The target is a CULT domain-containing protein from Desulfobacterales.

Target sequence: MLNSFVEDETEDNLSDQEEYIFCRQCHNMITTPAERIEVRGSHRHTFANPHGIVFEIGCFRTVKGCGHAGPVSTDFSWFSGFSWRIAVCIKCLTHLGWLFASPDQGHFHGLILDRLITQ

Starting minibinder sequence: MDYKKILEEIAELDDESFEEAMRLVLRLLREEGDEEAREWYRRFMKVYIERLLKHDFPGYGKKQ

Modelled complex:
Amino acid sequence: MLNSFVEDETEDNLSDQEEYIFCRQCHNMITTPAERIEVRGSHRHTFANPHGIVFEIGCFRTVKGCGHAGPVSTDFSWFSGFSWRIAVCIKCLTHLGWLFASPDQGHFHGLILDRLITQ
Amino acid sequence: MDYKKILEEIAELDDESFEEAMRLVLRLLREEGDEEAREWYRRFMKVYIERLLKHDFPGYGKKQ
């Protein structure tokens, strides 16, 4: 009976088979699928900017592999009430999206999905 | 070193050529790592940020 209570430390191995989200250009780790969130009812959004460039973005809570650059702006934001800053891969500087922030609604990253790869 | 003239030319490159310049600047920083390479990186980053602010902002256009 006592031997049947030996804890198997391998029980956590199934949780260790995690997917990660990388910069497609350089494979720097950017975030994980667990950081996906929904903003305005969806994780994914397709938007055009003023130049007619179409972006499909995913919304993420925490992103560790990006640096943020440039001024905070509220001009033309797709998410009303949020300011934005440029987010780039901290390793290769590829433009990966934006940090969106609001005093009242918190913050999130909108990342350009075709510049990422999940593995 | 005449950073100003070269950086002005880099600012006008198409996207593909600009990405090549970015890779070169990062390679120089990685391989040489001296103060000149770091100064190139700092100046290049200013040009890059201005370029992104000009073209890739997350919003709707002013013209309809």
């Amino acid at each position: 009976m006592l031997n049947s209570f030996v804890e198997d430390e391998t029980e956590d191995n199934l949780s260790d088979q995690e997917e990660y989200i990388f910069c497609r250009q350089c494979h720097n780790m950017i975030t994980t699928p667990a950081e996906r969130i929904e903003v305005r009812g969806s994780h994914r959004h397709t938007f055009a900017n003023p130049h007619g460039i179409v972006f499909e973005i995913g919304c993420f809570r925490t992103v560790k592999g990006c640096g943020h650059a440039g001024p905070v702006s509220t001009d033309f934001s797709w998410f009303s009430g949020f300011s934005w800053r440029i987010a780039v891969c901290i390793k290769c500087l590829t433009h990966l999206g934006w940090l969106f922030a609001s005093p009242d609604q918190g913050h999130f990253h909108g990342l350009i999905l075709d510049r990422l790869i999940t593995q | 070193m005449d950073y100003k003239k070269i950086l002005e030319e880099i600012a006008e490159l198409d996207d593909e050529s600009f990405e090549e310049a970015m890779r070169l600047v990062l390679r120089l920083l990685r391989e040489e790592g001296d103060e000149e390479a770091r100064e190139w990186y700092r100046r290049f980053m200013k040009v890059y940020i201005e370029r992104l602010l000009k073209h890739d902002f997350p919003g709707y256009g002013k013209k309809q």

All structures and effects described here are model predictions, and none has been checked by experiment.

## Mutant 1: positions 26, 41 and 61

The binder changes L26Y + Y41E + G61E are predicted to be damaging relative to the starting design, our first parent. In that parent, L26 in helix 2 and Y41 in helix 3 both lie against target L93, while loop residue G61 only grazes target P50. The mutant cannot be placed reliably on the target, so its contacts are unknown. A charge beside a leucine may be unwelcome, but the three effects cannot be separated.

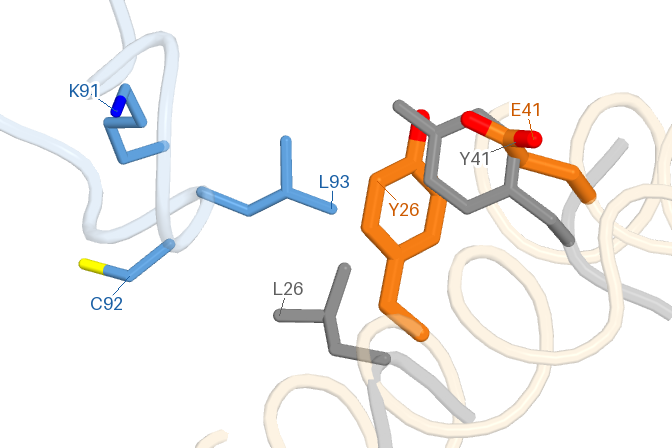
L26Y and Y41E near target K91, C92 and L93, with old side chains in gray, new ones in orange and target residues in blue. The close-ups each come from a single predicted structure, whose polar contacts are dashed; only those that persist from model to model count as bonds in the text.

## Mutant 2: position 26

L26Y alone scores below the parent. The tyrosine keeps leucine's contacts with target C92 and L93, reaches I90 and K91, and hydrogen-bonds to the I90 backbone. However, binder R30 now sits close to the similarly charged target K91, and hydrogen bonds to the backbone of target H95 and F76 disappear. Accommodating the larger ring may cost more than its new contacts return.

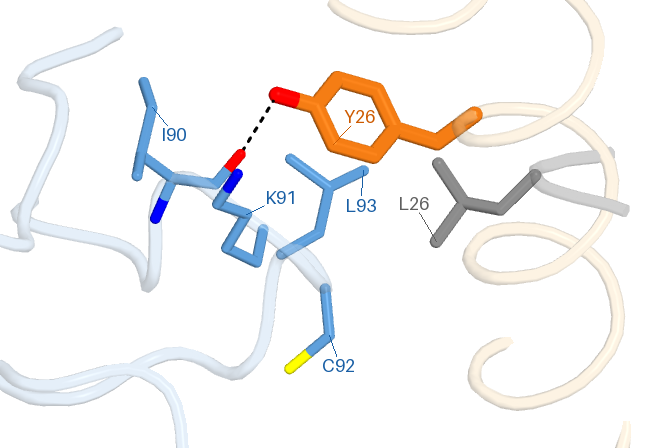
L26Y beside target I90, K91, C92 and L93.

## Mutant 3: position 58

With P58Y, predicted binding is reduced. The parent's proline, in the loop after helix 3, nestles among target W78, W84, W98 and F100 and shares a backbone hydrogen bond with W78. No dependable pose emerges for the mutant. A reasonable inference is that this aromatic pocket fits the compact proline ring and has little room for tyrosine.

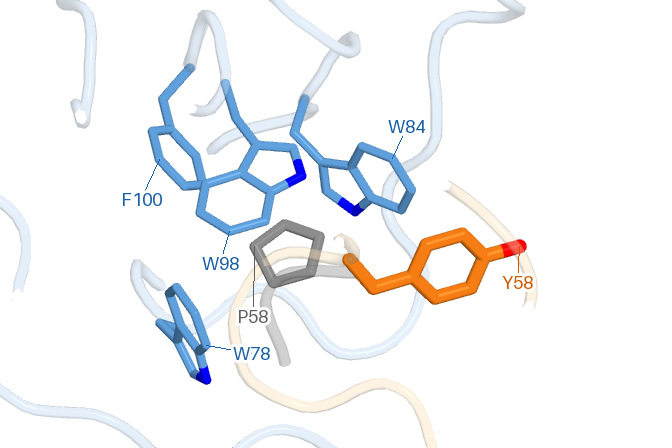
P58Y laid onto the parent's pose, among target W78, W84, W98 and F100.

## Mutant 4: position 57

The calculation disfavors F57W. In the binder's loop, F57 rests against target P50, H51, F76 and W84. Tryptophan is also aromatic, but its fused rings may be the wrong shape for this site. That remains a guess, because the mutant's position on the target is uncertain.

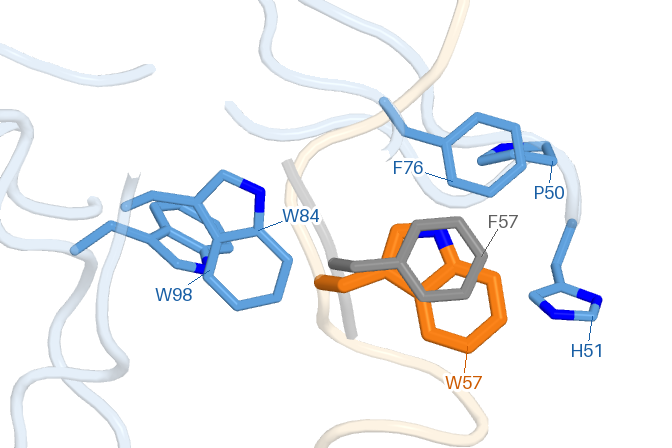
F57W with target P50, H51, F76 and W84.

## Mutant 5: position 60

Y60P is predicted to be beneficial, and this mutant becomes the parent. The loop tyrosine touches target W78 and makes a backbone hydrogen bond with F76; proline gives up both and leans on F76. Elsewhere, binder D56 gains a hydrogen bond to target H95, binder Y48 loses one, and the helix 2 contacts shift. Proline restricts backbone rotation, so it may help hold the loop in its bound shape.

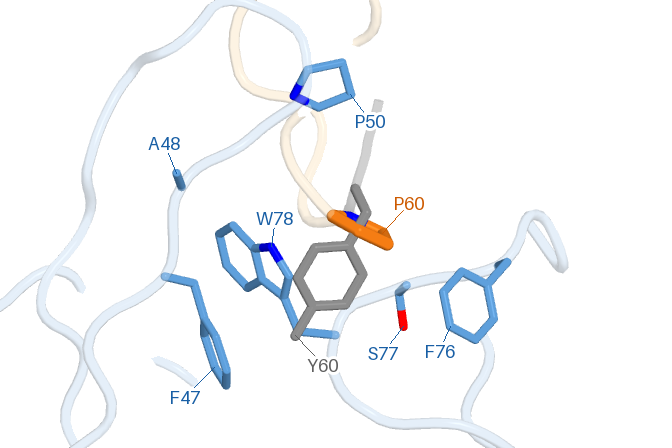
Y60P near target P50, F76, S77 and W78.

## Mutant 6: position 48

Y48F is predicted to be strongly deleterious. In helix 3, phenylalanine still touches target L93, but the hydrogen bond to the L93 backbone goes with the tyrosine hydroxyl. The binder's loop also loses contacts with target D75 and F76. The hydroxyl probably helps position the helix, which would explain how removing a single oxygen can cost so much.

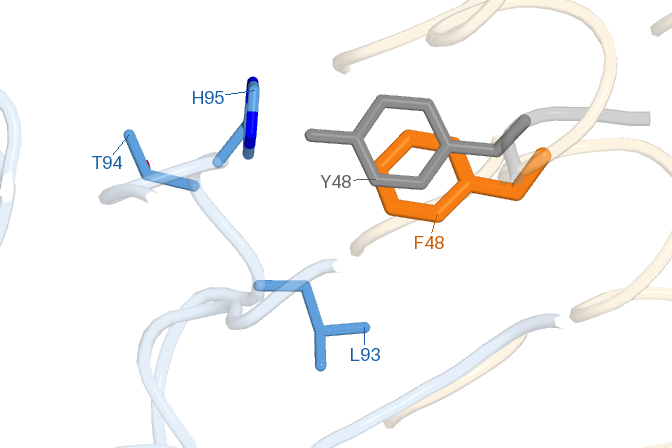
Y48F beside target L93, T94 and H95.

## Mutant 7: positions 26, 52 and 54

L26F + L52D + K54A scores far below the parent, and the model finds no trustworthy pose. In the parent, L26 touches target L93, L52 covers target I86 and H95, and the K54 backbone hydrogen-bonds to target H51. L52D is the chief chemical suspect, since burying a carboxylate against isoleucine is costly, but it is not tested alone.

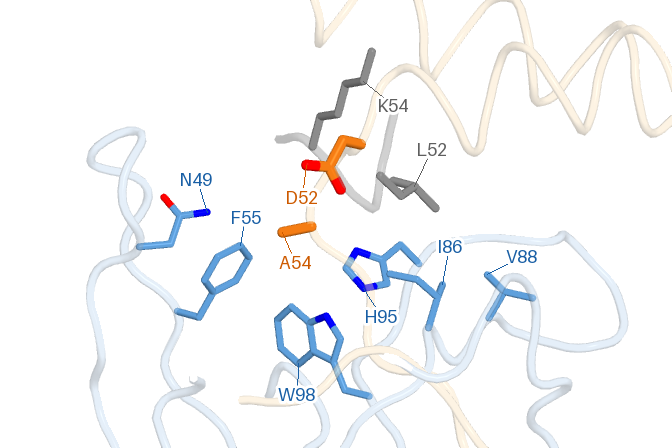
L52D and K54A laid onto the parent's pose, near target N49, I86, V88 and H95.

## Mutant 8: positions 48, 54 and 56

Predicted binding is greatly reduced by Y48H + K54H + D56L, all in helix 3. The new contacts cannot be assigned with confidence. Histidine may fall short of the target L93 backbone that Y48 reaches, and a leucine side chain cannot reproduce the hydrogen bond from D56 to target H95. Any of the three changes could contribute.

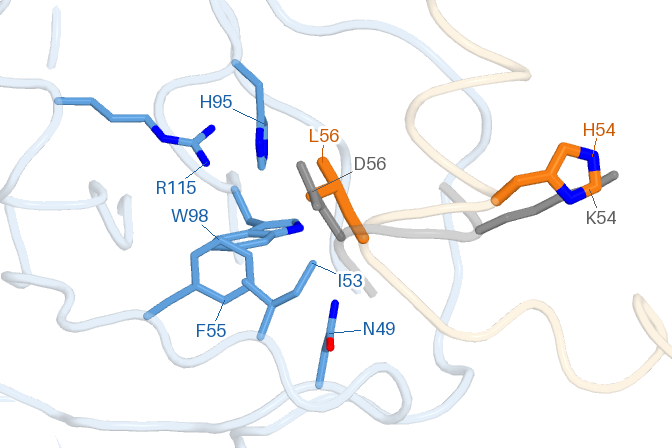
D56L and K54H with target N49, I53, F55, H95 and W98.

## Mutant 9: position 50

E50K is predicted to be neutral, and the parent is retained. Neither glutamate nor lysine makes a lasting contact with the target from this helix 3 position, which probably explains why even a charge reversal is tolerated.

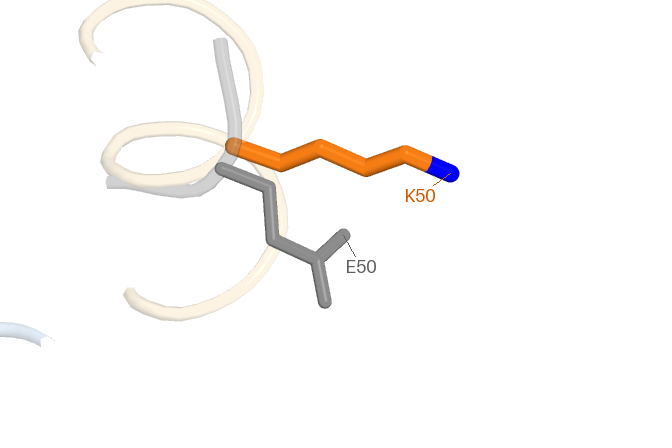
E50K, with no target residue near enough to be drawn.

## Mutant 10: position 57

F57E is disfavored by the calculation. Glutamate preserves the backbone hydrogen bond to target N49 and the contact with P50, but no longer touches D75 or W84. A flexible, charged side chain seems a poor substitute for a flat, nonpolar ring. Together with F57W, this suggests that both shape and chemistry matter here.

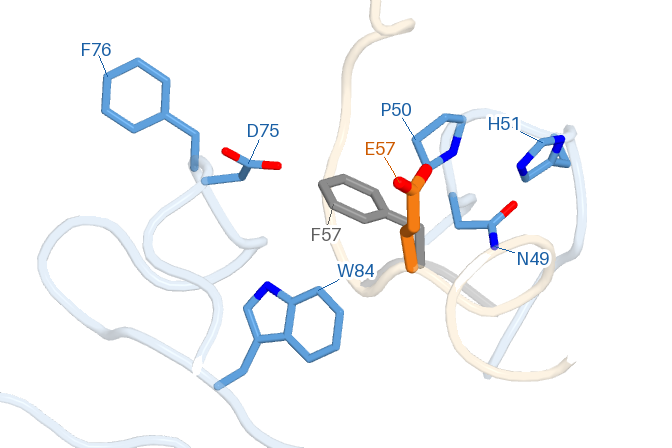
F57E near target N49, P50, D75 and W84.

## Mutant 11: position 59

G59E is predicted to be very damaging. The binder's loop keeps its backbone hydrogen bond to target W78, and the new side chain reaches P50. It also brings a negative charge close to target D75, and repulsion between the two carboxylates is a plausible part of the penalty.

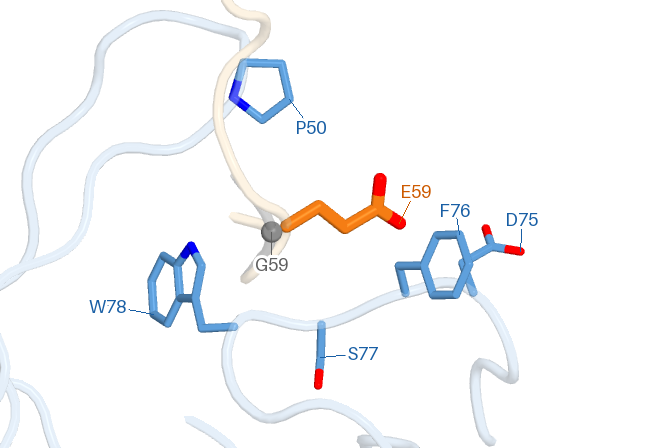
G59E with target P50, D75 and W78.

## Mutant 12: position 23

R23L improves predicted binding and is carried forward. From helix 2, arginine touches target L93 and T94, whereas leucine touches only L93. Binder Y48 regains its hydrogen bond to the target H95 backbone, while binder D56 loses its bond to target W98. Pairing two leucines may suit this nonpolar spot, though the contacts offer no decisive explanation.

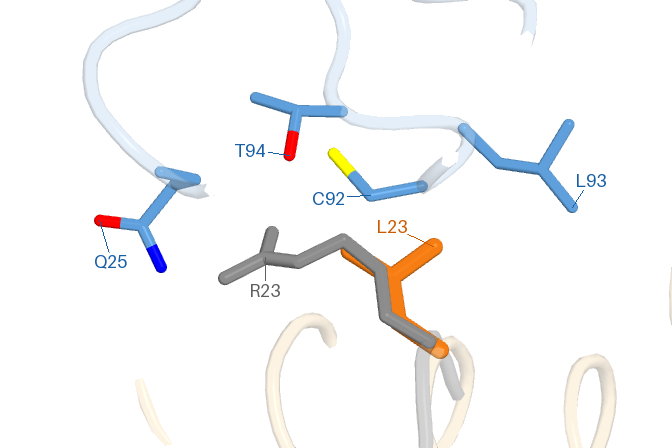
R23L beside target Q25, C92, L93 and T94.

## Mutant 13: position 59

The G59H mutant scores far below its parent. Histidine retains glycine's backbone hydrogen bond to target W78, adds another with F76, and lies against P50 and F76. These apparent gains do not explain the result. There may be a cost in backbone strain, since glycine can adopt angles that other residues resist, at least in this parent's version of the loop.

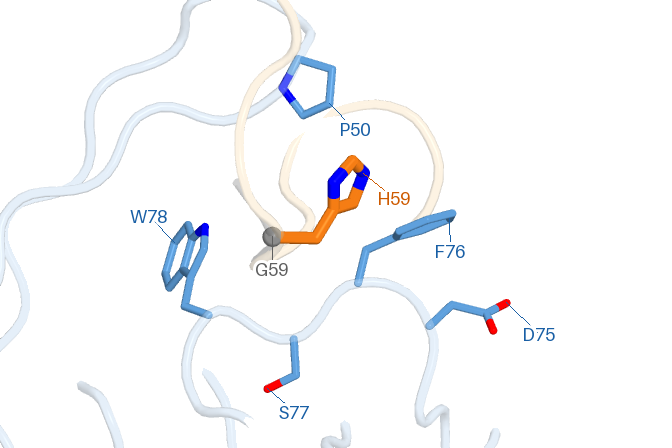
G59H near target P50, F76 and W78.

## Mutant 14: positions 53, 55 and 61

L53A + H55K + G61L is predicted to be advantageous, and all three changes enter the parent. In helix 3, A53 still touches target W84 and I86 but gives up P71. Binder K55 keeps the backbone hydrogen bond to target N49 and adds contact with target I53. In the loop, L61 settles against target N49 and P50, which glycine only brushes. The added packing may outweigh what is lost, but no single change can be credited.

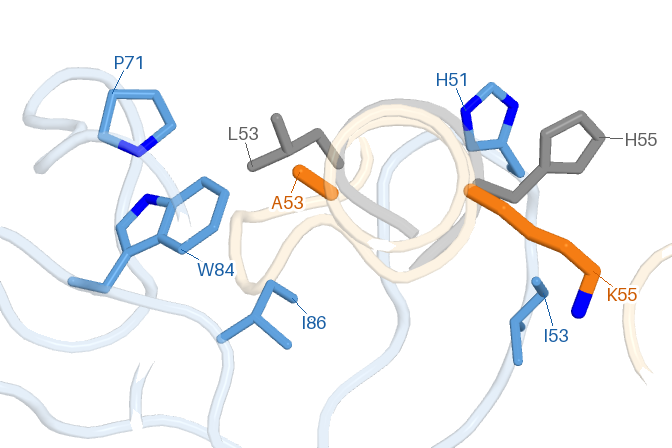
L53A and H55K with target I53, P71, W84 and I86.

## Mutant 15: position 58

The calculation strongly disfavors P58I. Isoleucine meets the same aromatic target residues as proline, but the backbone hydrogen bond with W78 is gone. Nearby, binder A53, D56 and F57 lose their links to target I86, W98 and W84, respectively. With P58Y, this suggests that hydrophobicity is not enough, and that the pocket depends on proline's shape and backbone geometry.

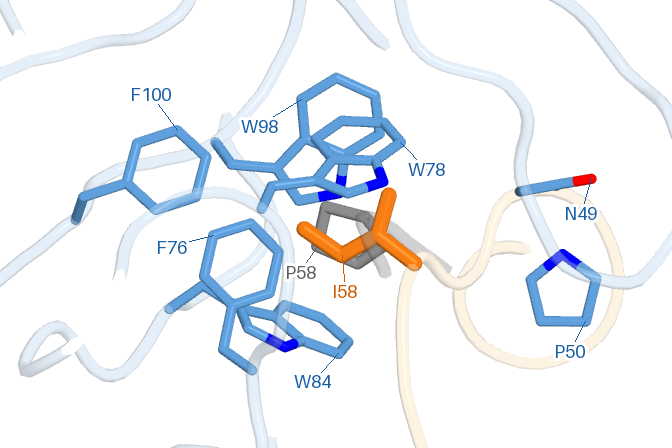
P58I among target W78, W84, W98 and F100.

## Mutant 16: position 54

Predicted binding is essentially unchanged by K54E, so the parent keeps lysine. Both residues hydrogen-bond to target H51 through their backbone. An interaction made by the main chain can survive a very different side chain, as it appears to here.

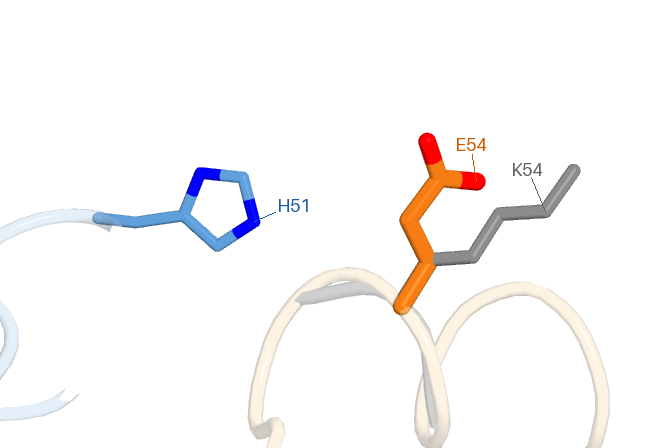
K54E beside target H51.

## Mutant 17: position 48

Y48N sharply reduces predicted binding. Asparagine still hydrogen-bonds to the backbone of target L93 but no longer packs against that residue, and binder A53 loses touch with target I86. Compare Y48F, which keeps the packing and loses the bond. Tyrosine seems to be preferred because it offers a hydrogen-bond donor at the end of a long, rigid side chain.

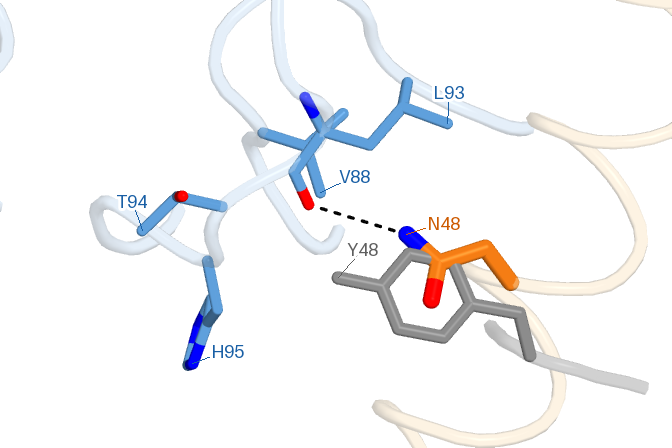
Y48N near target V88, L93, T94 and H95.

## Mutant 18: positions 23, 56 and 59

L23R + D56Y + G59H scores above the parent and replaces it. The restored R23 still touches target L93. Binder Y56 loses aspartate's hydrogen bond to target H95, but stays against target F55 and H95 and extends to I53. Binder H59 lies against target P50, F76 and W84, adding hydrogen bonds to W84 and the F76 backbone. Binder Y48 and A53 each give up some packing.

Notice that G59H alone is strongly disfavored in an earlier parent, and that L23R undoes a favored change. Histidine's new reach to target W84, the tyrosine at 56 or the changes inherited from mutant 14 could account for the difference. A result in one background need not carry over to another.

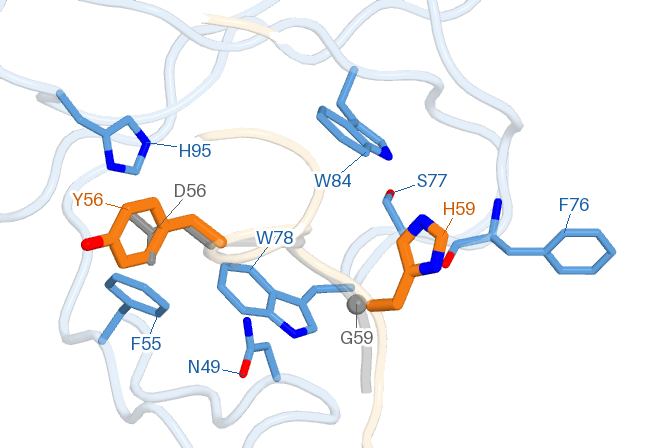
G59H and D56Y with target F55, F76, W78, W84 and H95.

## Mutant 19: positions 52, 60 and 61

L52M + P60Q + L61V is predicted to be highly deleterious. In the parent, L52 meets target I86, P60 meets target W78, and L61 spreads over target A48, N49 and P50. The mutant's binding mode is unresolved. Losing proline may loosen the loop, although the two milder substitutions could also matter.

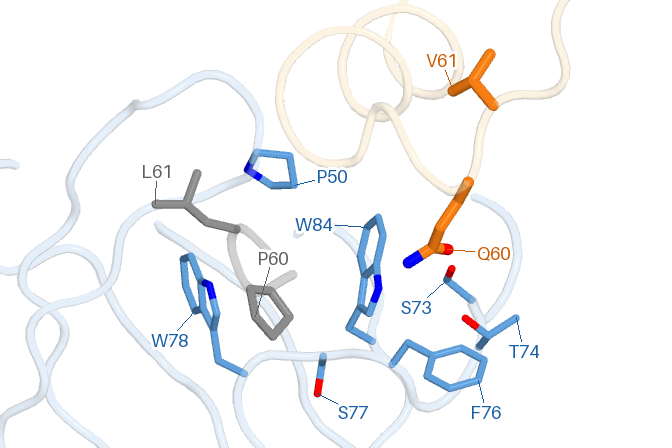
P60Q and L61V laid onto the parent's pose, near target P50, F76 and W78.

## The resulting design

The best design is mutant 18, which scores far above the start and has a confidently predicted interface. Its net changes are L53A + H55K + D56Y + G59H + Y60P + G61L.

Final sequence: MDYKKILEEIAELDDESFEEAMRLVLRLLREEGDEEAREWYRRFMKVYIERLAKKYFPHPLKKQ

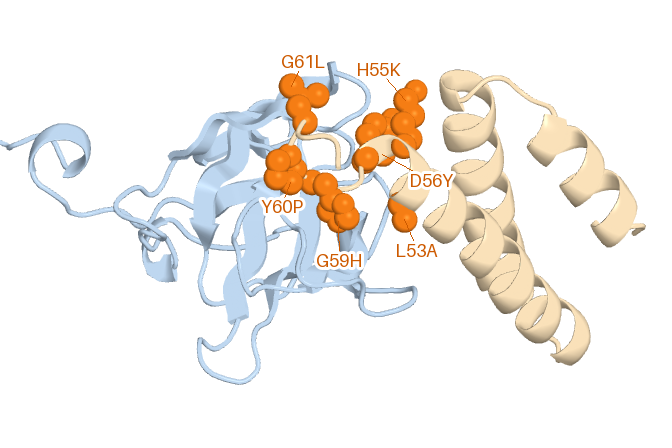
The final complex, with the target in pale blue, the binder in pale orange and side chains that differ from the start as orange spheres.

## What this target wants

The predictions favor a binder whose loop fits closely into the target's aromatic pocket. Proline is preferred at binder position 58, among target W78, W84, W98 and F100. It is supported by phenylalanine at 57, against target P50 and W84, and by proline at 60. Binder Y56 and H59 are favored as part of one combination, and A53, K55 and L61 as another, so none is established individually.

Along the binder's helices, the calculations favor tyrosine at 48 to hydrogen-bond with the backbone of target L93. The best design also keeps nonpolar side chains at 26 and 45 against that leucine, and at 49 and 52 against target I86. Binder positions 50 and 54 tolerate charge reversal.

The predictions argue against replacing binder Y48, F57 or P58, even with similar residues, and against tyrosine at 26. They also disfavor glutamate at 59, close to target D75, and histidine there without the accompanying changes. On weaker evidence, avoid a charge at binder position 41 or 52, where the side chain faces a nonpolar part of the target.